# Mutating a nanobody against a Sulfolobaceae DUF3211 domain-containing protein

The target is a DUF3211 domain-containing protein from Sulfolobaceae, or possibly one domain of it: MEITFSTQHNIQALAKILSDPIFTLYKILGAETVSVNGNEFDALISLGVTSLILHGTVYVGNNKVSYKFYSVGTQKGEGGVLEFDLFKEGEIRLIVEFEGRFASFIKFSLRRKIEKNIKRFDEEVRLERIKRKI

The starting nanobody, numbered sequentially along the chain rather than by an antibody scheme: EVQLVESGGGVVQPGGSLRLSCAASGFTFSDSVLWWYRQAAGIERELIANILSDDTTDYVDSVKGRFTISRDNSENTMYLQMNSLRAEDTGLYYCWASEPDDFLDGNLYWGQGTLVTVSS

Predicted structure:
Amino acid sequence: MEITFSTQHNIQALAKILSDPIFTLYKILGAETVSVNGNEFDALISLGVTSLILHGTVYVGNNKVSYKFYSVGTQKGEGGVLEFDLFKEGEIRLIVEFEGRFASFIKFSLRRKIEKNIKRFDEEVRLERIKRKI
Amino acid sequence: EVQLVESGGGVVQPGGSLRLSCAASGFTFSDSVLWWYRQAAGIERELIANILSDDTTDYVDSVKGRFTISRDNSENTMYLQMNSLRAEDTGLYYCWASEPDDFLDGNLYWGQGTLVTVSS
């Protein structure tokens, strides 16, 4: 699925902040817990009837930030991608994919979380830039 | 007050069929995401099927092709048609609902369950 939204922040600031799993998973996906080790992360996301326990890796490319992950502790082969396309100035294109049991519900639930959280996106990024002096 | 009431369980022979119903009230049913789950003795609860507000459905492999989830928004009722029943399908069957607009994320609604026994 795809969500497109506007931003006032420049691509360089966005790439730095969105590549941090602490910011992105807490502020965009509404994770309950996040831990980071290098470019790897573990996260817990509650979706009501179920929870996602994710393990993944962050990749930073040319005007792109990708989170590739799999679901832990349930069935093998469940996982997905969270990808931020930053190539169009003033706009973020967010791609969310998930494969596994109840993938339609999981994508539906993540969309609702993201759509709610991005209403404050520019303010959250502004505060983070102040904190990091960028 | 939100209520979900399951019905239609019973005793059936292997290969038989049952149709479960989940009658709902107290929330906007047409906007909700609905689920069936089951629990057999000594086994953790298993989410087996869901239906989204646009009628998109998902099933676990163990029931796919045998069970059909559906909803009737005019009757505020969800159904589970269970065909080709097996002994392994024996258990207590529950419906769950979540509303799309529940900002707090904590409000899940569920019923008391209906018992399905497949006796060989």
């Amino acid at each position: 699925m795809e969500i497109t939204f506007s931003t006032q922040h420049n691509i360089q600031a966005l790439a730095k902040i969105l590549s941090d799993p602490i910011f992105t998973l807490y502020k965009i996906l509404g994770a309950e817990t996040v831990s980071v080790n290098g470019n790897e992360f573990d996260a817990l996301i509650s979706l009501g009837v179920t929870s996602l326990i994710l393990h993944g890796t962050v990749y930073v490319g040319n005007n792109k930030v990708s989170y590739k992950f799999y679901s832990v502790g349930t069935q093998k082969g469940e996982g997905g991608v969270l990808e931020f396309d930053l190539f169009k100035e003033g706009e973020i294109r967010l791609i969310v994919e998930f494969e596994g049991r109840f993938a339609s519900f999981i994508k539906f639930s993540l969309r609702r979380k993201i759509e709610k959280n991005i209403k404050r996106f520019d303010e959250e990024v502004r505060l983070e830039r102040i904190k990091r002096k960028i | 007050e939100v209520q979900l009431v399951e019905s239609g369980g019973g005793v059936v022979q292997p290969g038989g069929s049952l149709r479960l119903s989940c009658a709902a009230s107290g929330f906007t049913f047409s906007d909700s995401v609905l689920w069936w789950y089951r629990q057999a003795a000594g086994i953790e609860r298993e989410l087996i099927a869901n239906i989204l507000s646009d009628d998109t459905t998902d099933y676990v492999d163990s029931v796919k092709g045998r069970f059909t989830i559906s909803r009737d928004n005019s009757e505020n009722t969800m159904y589970l048609q269970m065909n080709s029943l097996r002994a392994e399908d024996t258990g207590l069957y529950y419906c769950w609902a979540s509303e799309p607009d529940d900002f707090l994320d904590g409000n899940l609604y569920w019923g008391q369950g209906t018992l399905v026994t497949v006796s060989s």

Every structure and outcome here is a prediction, with nothing measured.

## L52I and D58G

The first candidate pairs two CDR2 mutations, L52I and D58G, and ranks worse than the start. Originally, L52 lies against target S104, F105 and F108, while D58 touches target F102 and hydrogen-bonds to the backbone of target S104. Glycine cannot supply that side-chain bond, which may explain the loss. However, the mutant has no reliable modelled pose, and the two effects cannot be separated. The start remains the working design.

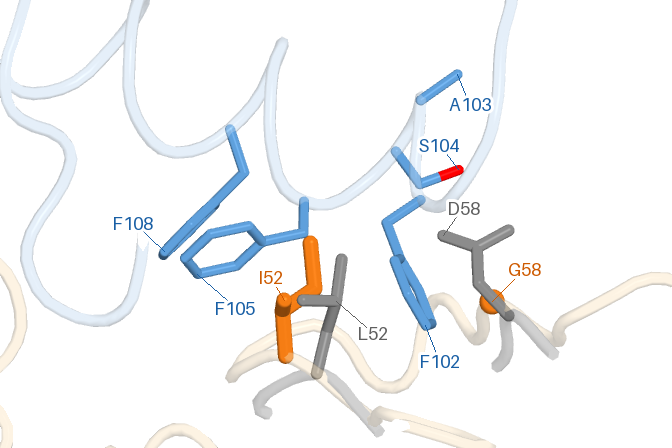
L52I and D58G near target F102, S104, F105 and F108, with old side chains in gray, new ones in orange and target residues in blue. Dashes in these pictures mark polar contacts in a single prediction; the discussion ignores those that don't recur across predictions.

## W35Y and L108G

Combining W35Y in CDR1 with L108G in CDR3 is expected to hurt. Binder W35 covers target V49 and F105, and binder L108 also meets V49. Both replacements remove nonpolar surface from this patch, but without a trustworthy pose or separate tests, neither can take the blame alone. Both are dropped.

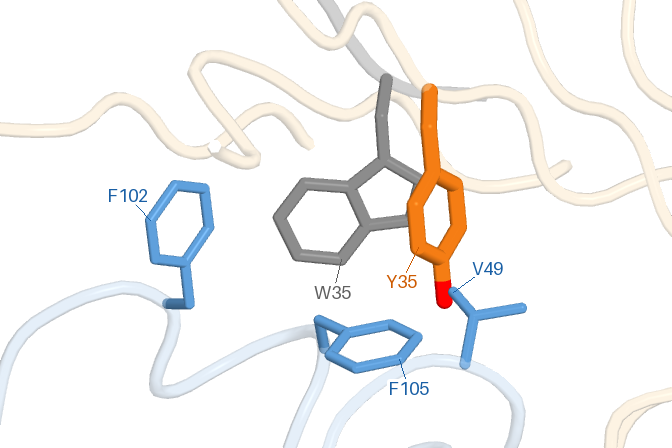
W35Y beside target V49, F102 and F105.

## L52Y and L108Q

L52Y together with L108Q gives a predicted loss, so the start stays. A bulky aromatic replaces the leucine facing target S104, F105 and F108, and a polar amide replaces the one at target V49. The resulting complex is too uncertain to show what either new side chain does.

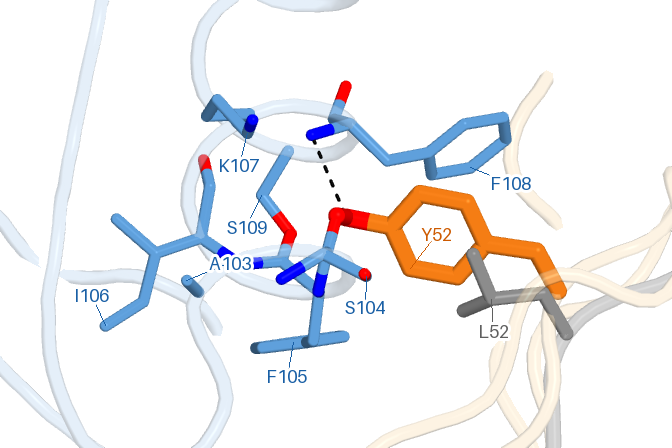
L52Y along the target stretch from A103 to S109.

## D58E and P100Q

The candidate carrying D58E and, in CDR3, P100Q ranks better and becomes the working design. Where D58 bonds to the backbone of target S104, E58 reaches the backbone of target A103, S104 and F105, plus the S104 side chain, while staying against target F102. These residues sit where a helix begins, and exposed backbone NH groups at such a site suit a carboxylate. The extra methylene plausibly provides the reach.

Q100 keeps proline's backbone hydrogen bond to target R112 and also rests against that residue, so either mutation may contribute.

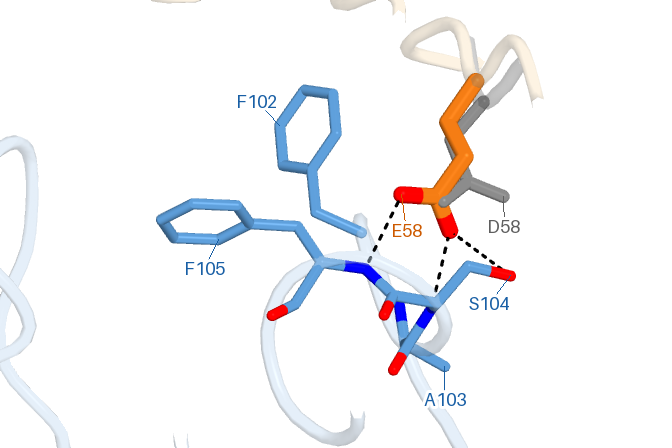
D58E with target F102, A103, S104 and F105.

## L108I

On its own, L108I leaves the ranking essentially unchanged. In the working design, binder L108 contacts target G48, and isoleucine does the same. Elsewhere, binder D105 gains a salt bridge to target K116 and binder V33 loses contact with target F108. The two isomers look interchangeable here, and leucine stays.

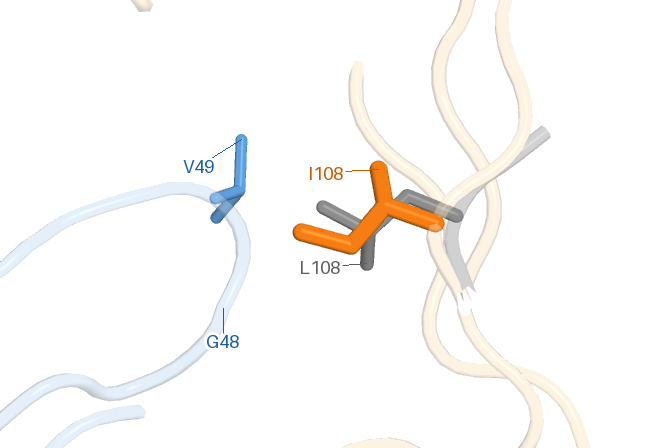
L108I next to target G48 and V49.

## E58G

E58G brings a large predicted loss and is discarded. Removing the side chain takes away the carboxylate that bonds to target A103, S104 and F105, as well as the carbons lying against target F102, and the binder can no longer be placed with confidence. As a single mutation, this is direct evidence that the modelled interface depends on E58. It also suggests that D58G contributes to the first candidate's loss.

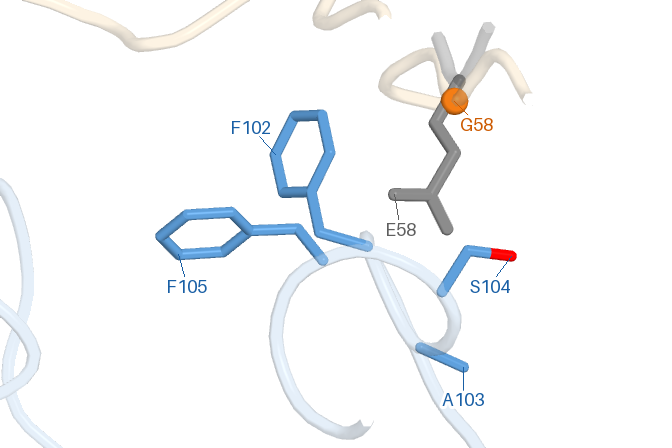
E58G beside target residues F102 through F105.

## N50F

With N50F in CDR2, the design ranks worse. N50 touches only target F102, whereas phenylalanine also reaches target S104 and F105. Binder Y37 and E58 gain hydrogen bonds to the backbone of target V49 and F102, respectively, and binder D105 pairs with target K116.

In exchange, binder V33, L47 and L52 lose their respective contacts with target F105, V49 and S104. One reading is that the ring makes room for itself by displacing neighbours that already fit. N50 is retained.

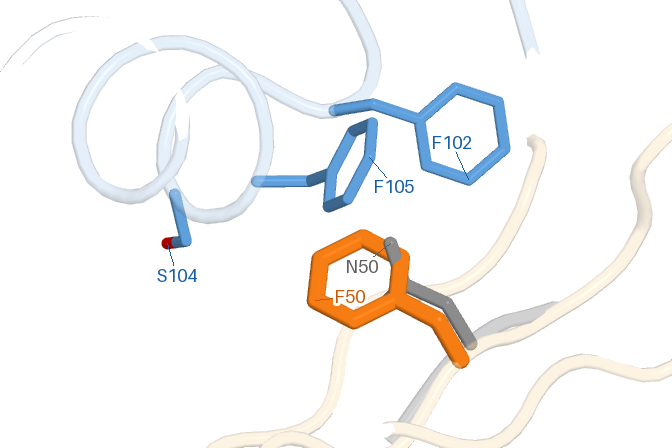
N50F with target F102, S104 and F105.

## L104G

Trimming CDR3 with L104G is expected to help, and the mutation joins the working design. The leucine leans on target K113, while glycine has no consistent target contact, so the contacts do not explain the gain. Perhaps a greasy side chain is a poor partner for this charged surface, or glycine lets the loop relax.

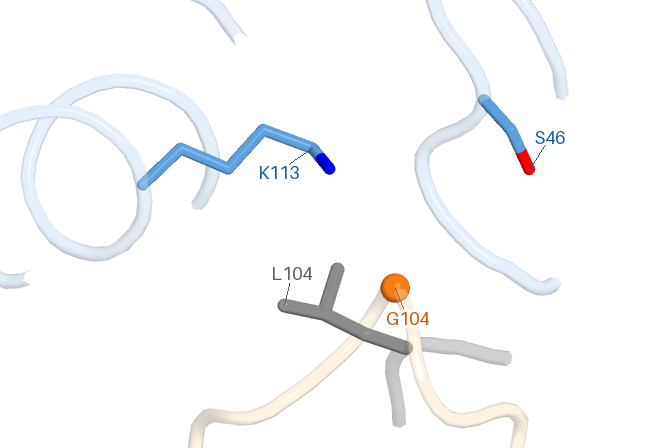
L104G with target S46 and K113.

## V33L

V33L in CDR1 ranks far worse. Valine contacts target F105 in the working design, and leucine contacts both F105 and target F108, which by itself gives no reason for a loss. The longer, differently branched side chain may fit poorly against these rings, a reminder that more contact need not mean a better fit. Valine stays.

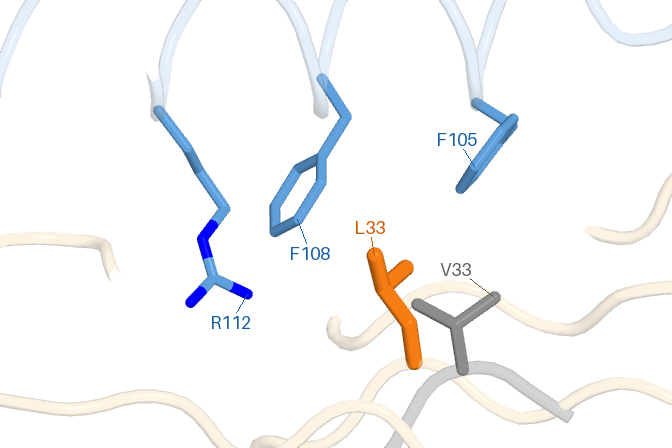
V33L near target F105, F108 and R112.

## Y59Q

The CDR2 mutation Y59Q comes out about neutral and is not carried forward. Tyrosine only grazes target F102, and glutamine makes no lasting contact. Although it neighbours E58, this side chain appears to contribute little to the interface.

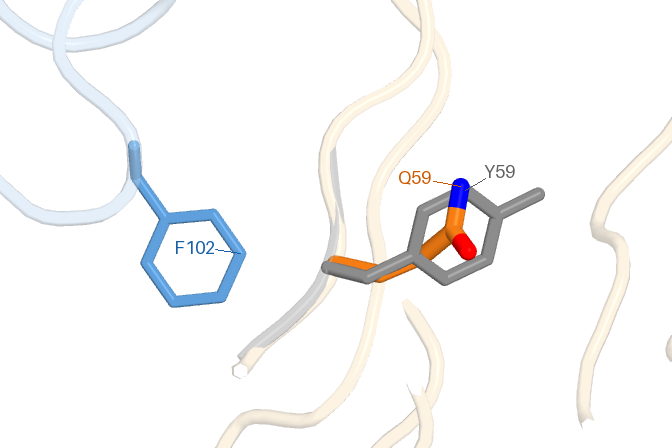
Y59Q and target F102.

## S98D and F103D

Placing two aspartates in CDR3, S98D and F103D, yields a predicted gain, and both are kept. S98 has no regular partner, but D98 forms a salt bridge with target R112. Binder F103 lies across target F108, S109 and R112, whereas D103 merely brushes target K116. Binder D105 also gains a salt bridge to K116.

Charge complementarity with this basic part of the target plausibly outweighs the lost aromatic contacts, though neither mutation is tested alone.

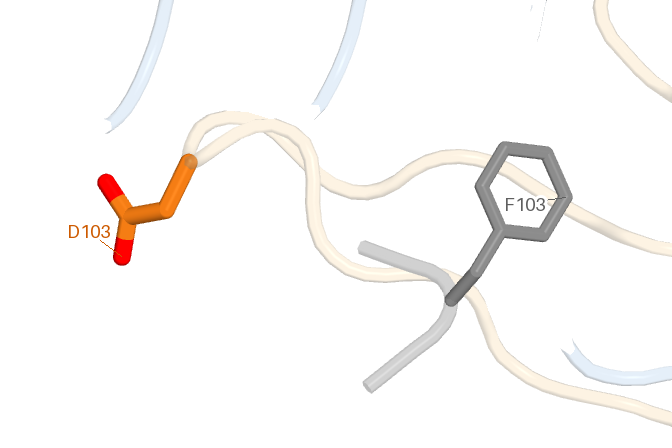
F103D, with the old binder laid onto the new pose and no target residue close enough to be drawn.

## D103E

D103E ranks level with the working design. The longer residue settles against target K116 and makes a backbone hydrogen bond to it, where aspartate has only a glancing contact. That closer approach brings no clear predicted benefit, so D103 remains. Either acid seems acceptable here.

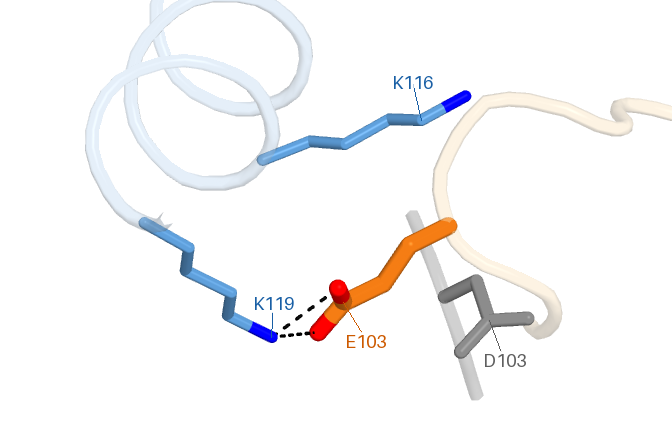
D103E with target K116 and K119.

## L108N

L108N ranks better and is carried forward. Leucine sits against target G48, while asparagine only skims G48 and V49, and binder framework residue L47 picks up a contact with target T50. A compact polar residue may let this target loop settle against the framework.

The earlier glycine and glutamine at binder position 108 each come with a second mutation, so those losses do not show that the position needs leucine.

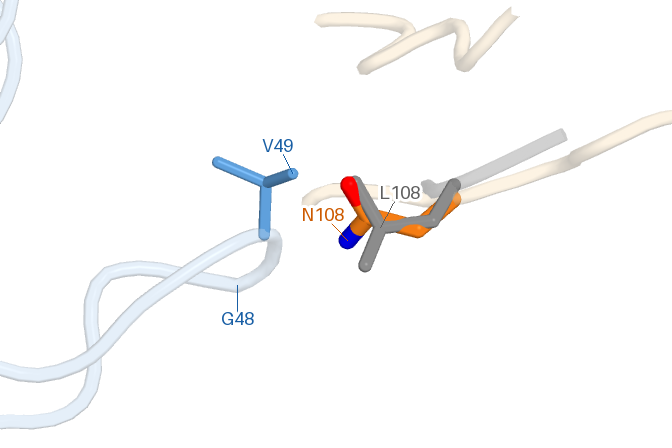
L108N beside target G48 and V49.

## Y59F and G104L

Y59F plus the reversion G104L is a predicted loss, and neither is adopted. F59 grazes target F102 just as tyrosine does. The restored leucine meets target K113 and K116, but binder D105 loses its salt bridge to K116, and binder R45 loses its hydrogen bond to the backbone of target V49. Leucine is the likelier cause, since removing it alone ranks better and position 59 tolerates glutamine.

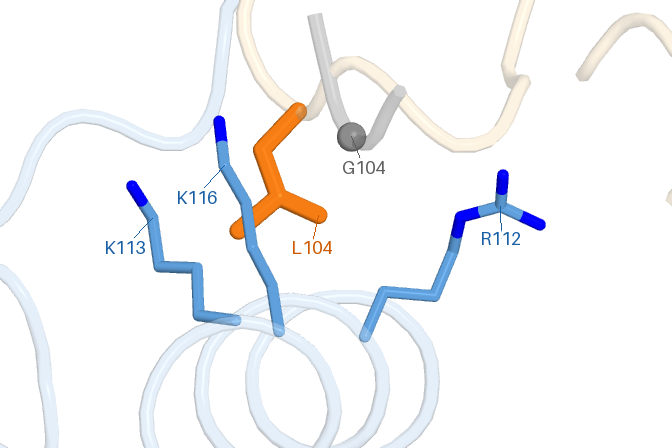
G104L near target R112, K113 and K116.

## L52Y and G104S

The pairing of L52Y with G104S ranks worse, leaving the working design unchanged. L52 contacts target S104 and F105, while tyrosine lies against target F105 and F108 and bonds to the F105 backbone. Serine at binder position 104, like glycine, hardly reaches target K116.

Binder W96 gains a contact with target G48, but E58 loses its bond to the target S104 side chain and Q100 no longer rests against target R112. Tyrosine may be nudging the interface out of place, although an effect of serine on the loop cannot be excluded.

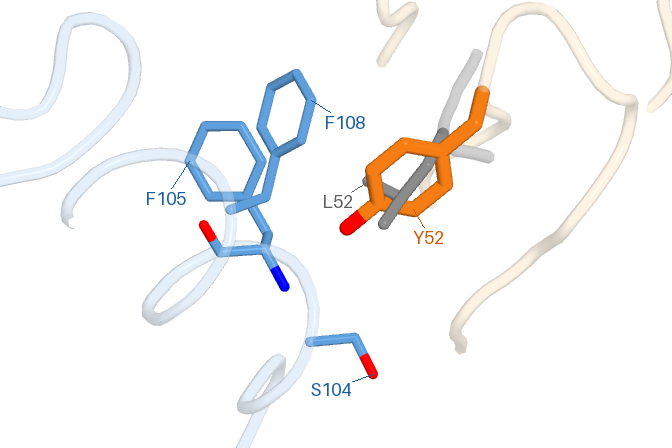
L52Y with target S104, F105 and F108.

## The design with D58E, S98D, P100Q, F103D, L104G and L108N

The best design overall carries these six mutations, ranks far better than the start and has a confidently predicted interface.

Its sequence: EVQLVESGGGVVQPGGSLRLSCAASGFTFSDSVLWWYRQAAGIERELIANILSDDTTEYVDSVKGRFTISRDNSENTMYLQMNSLRAEDTGLYYCWADEQDDDGDGNNYWGQGTLVTVSS

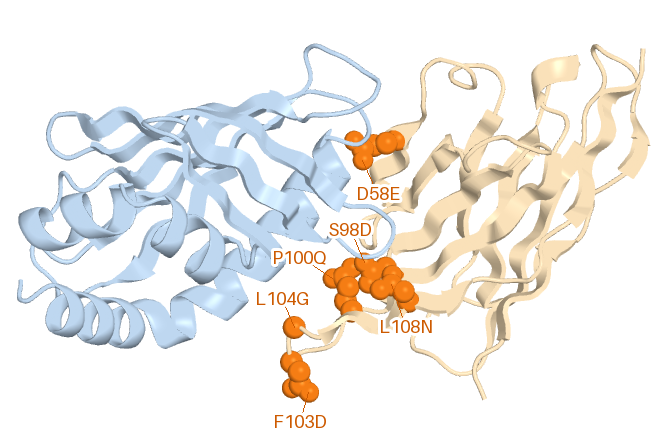
The whole final complex, with the target in pale blue, the binder in pale orange and side chains that differ from the start as orange spheres.

## What this target wants from a binder

The predictions favor glutamate at binder position 58, where it hydrogen-bonds to the start of the target helix at A103 to F105. Nearby, they favor a closely fitted hydrophobic face. Binder V33, W35, L47, L52, V60 and W96 together cover target V49, F102, F105 and F108, and binder R45 bonds to the V49 backbone.

In CDR3, the preferred pattern is acidic and polar. D98 and D105 pair with target R112 and K116, Q100 lies against target F108 and R112, and binder position 103 accepts either acid. Of the residues tried, glycine fares best at binder position 104 and asparagine at 108.

The clearest things to avoid are glycine at 58 and leucine at 33, followed by phenylalanine at 50 and leucine at 104. Replacing W35 or L52 also looks unfavorable, though that evidence comes only from paired mutations.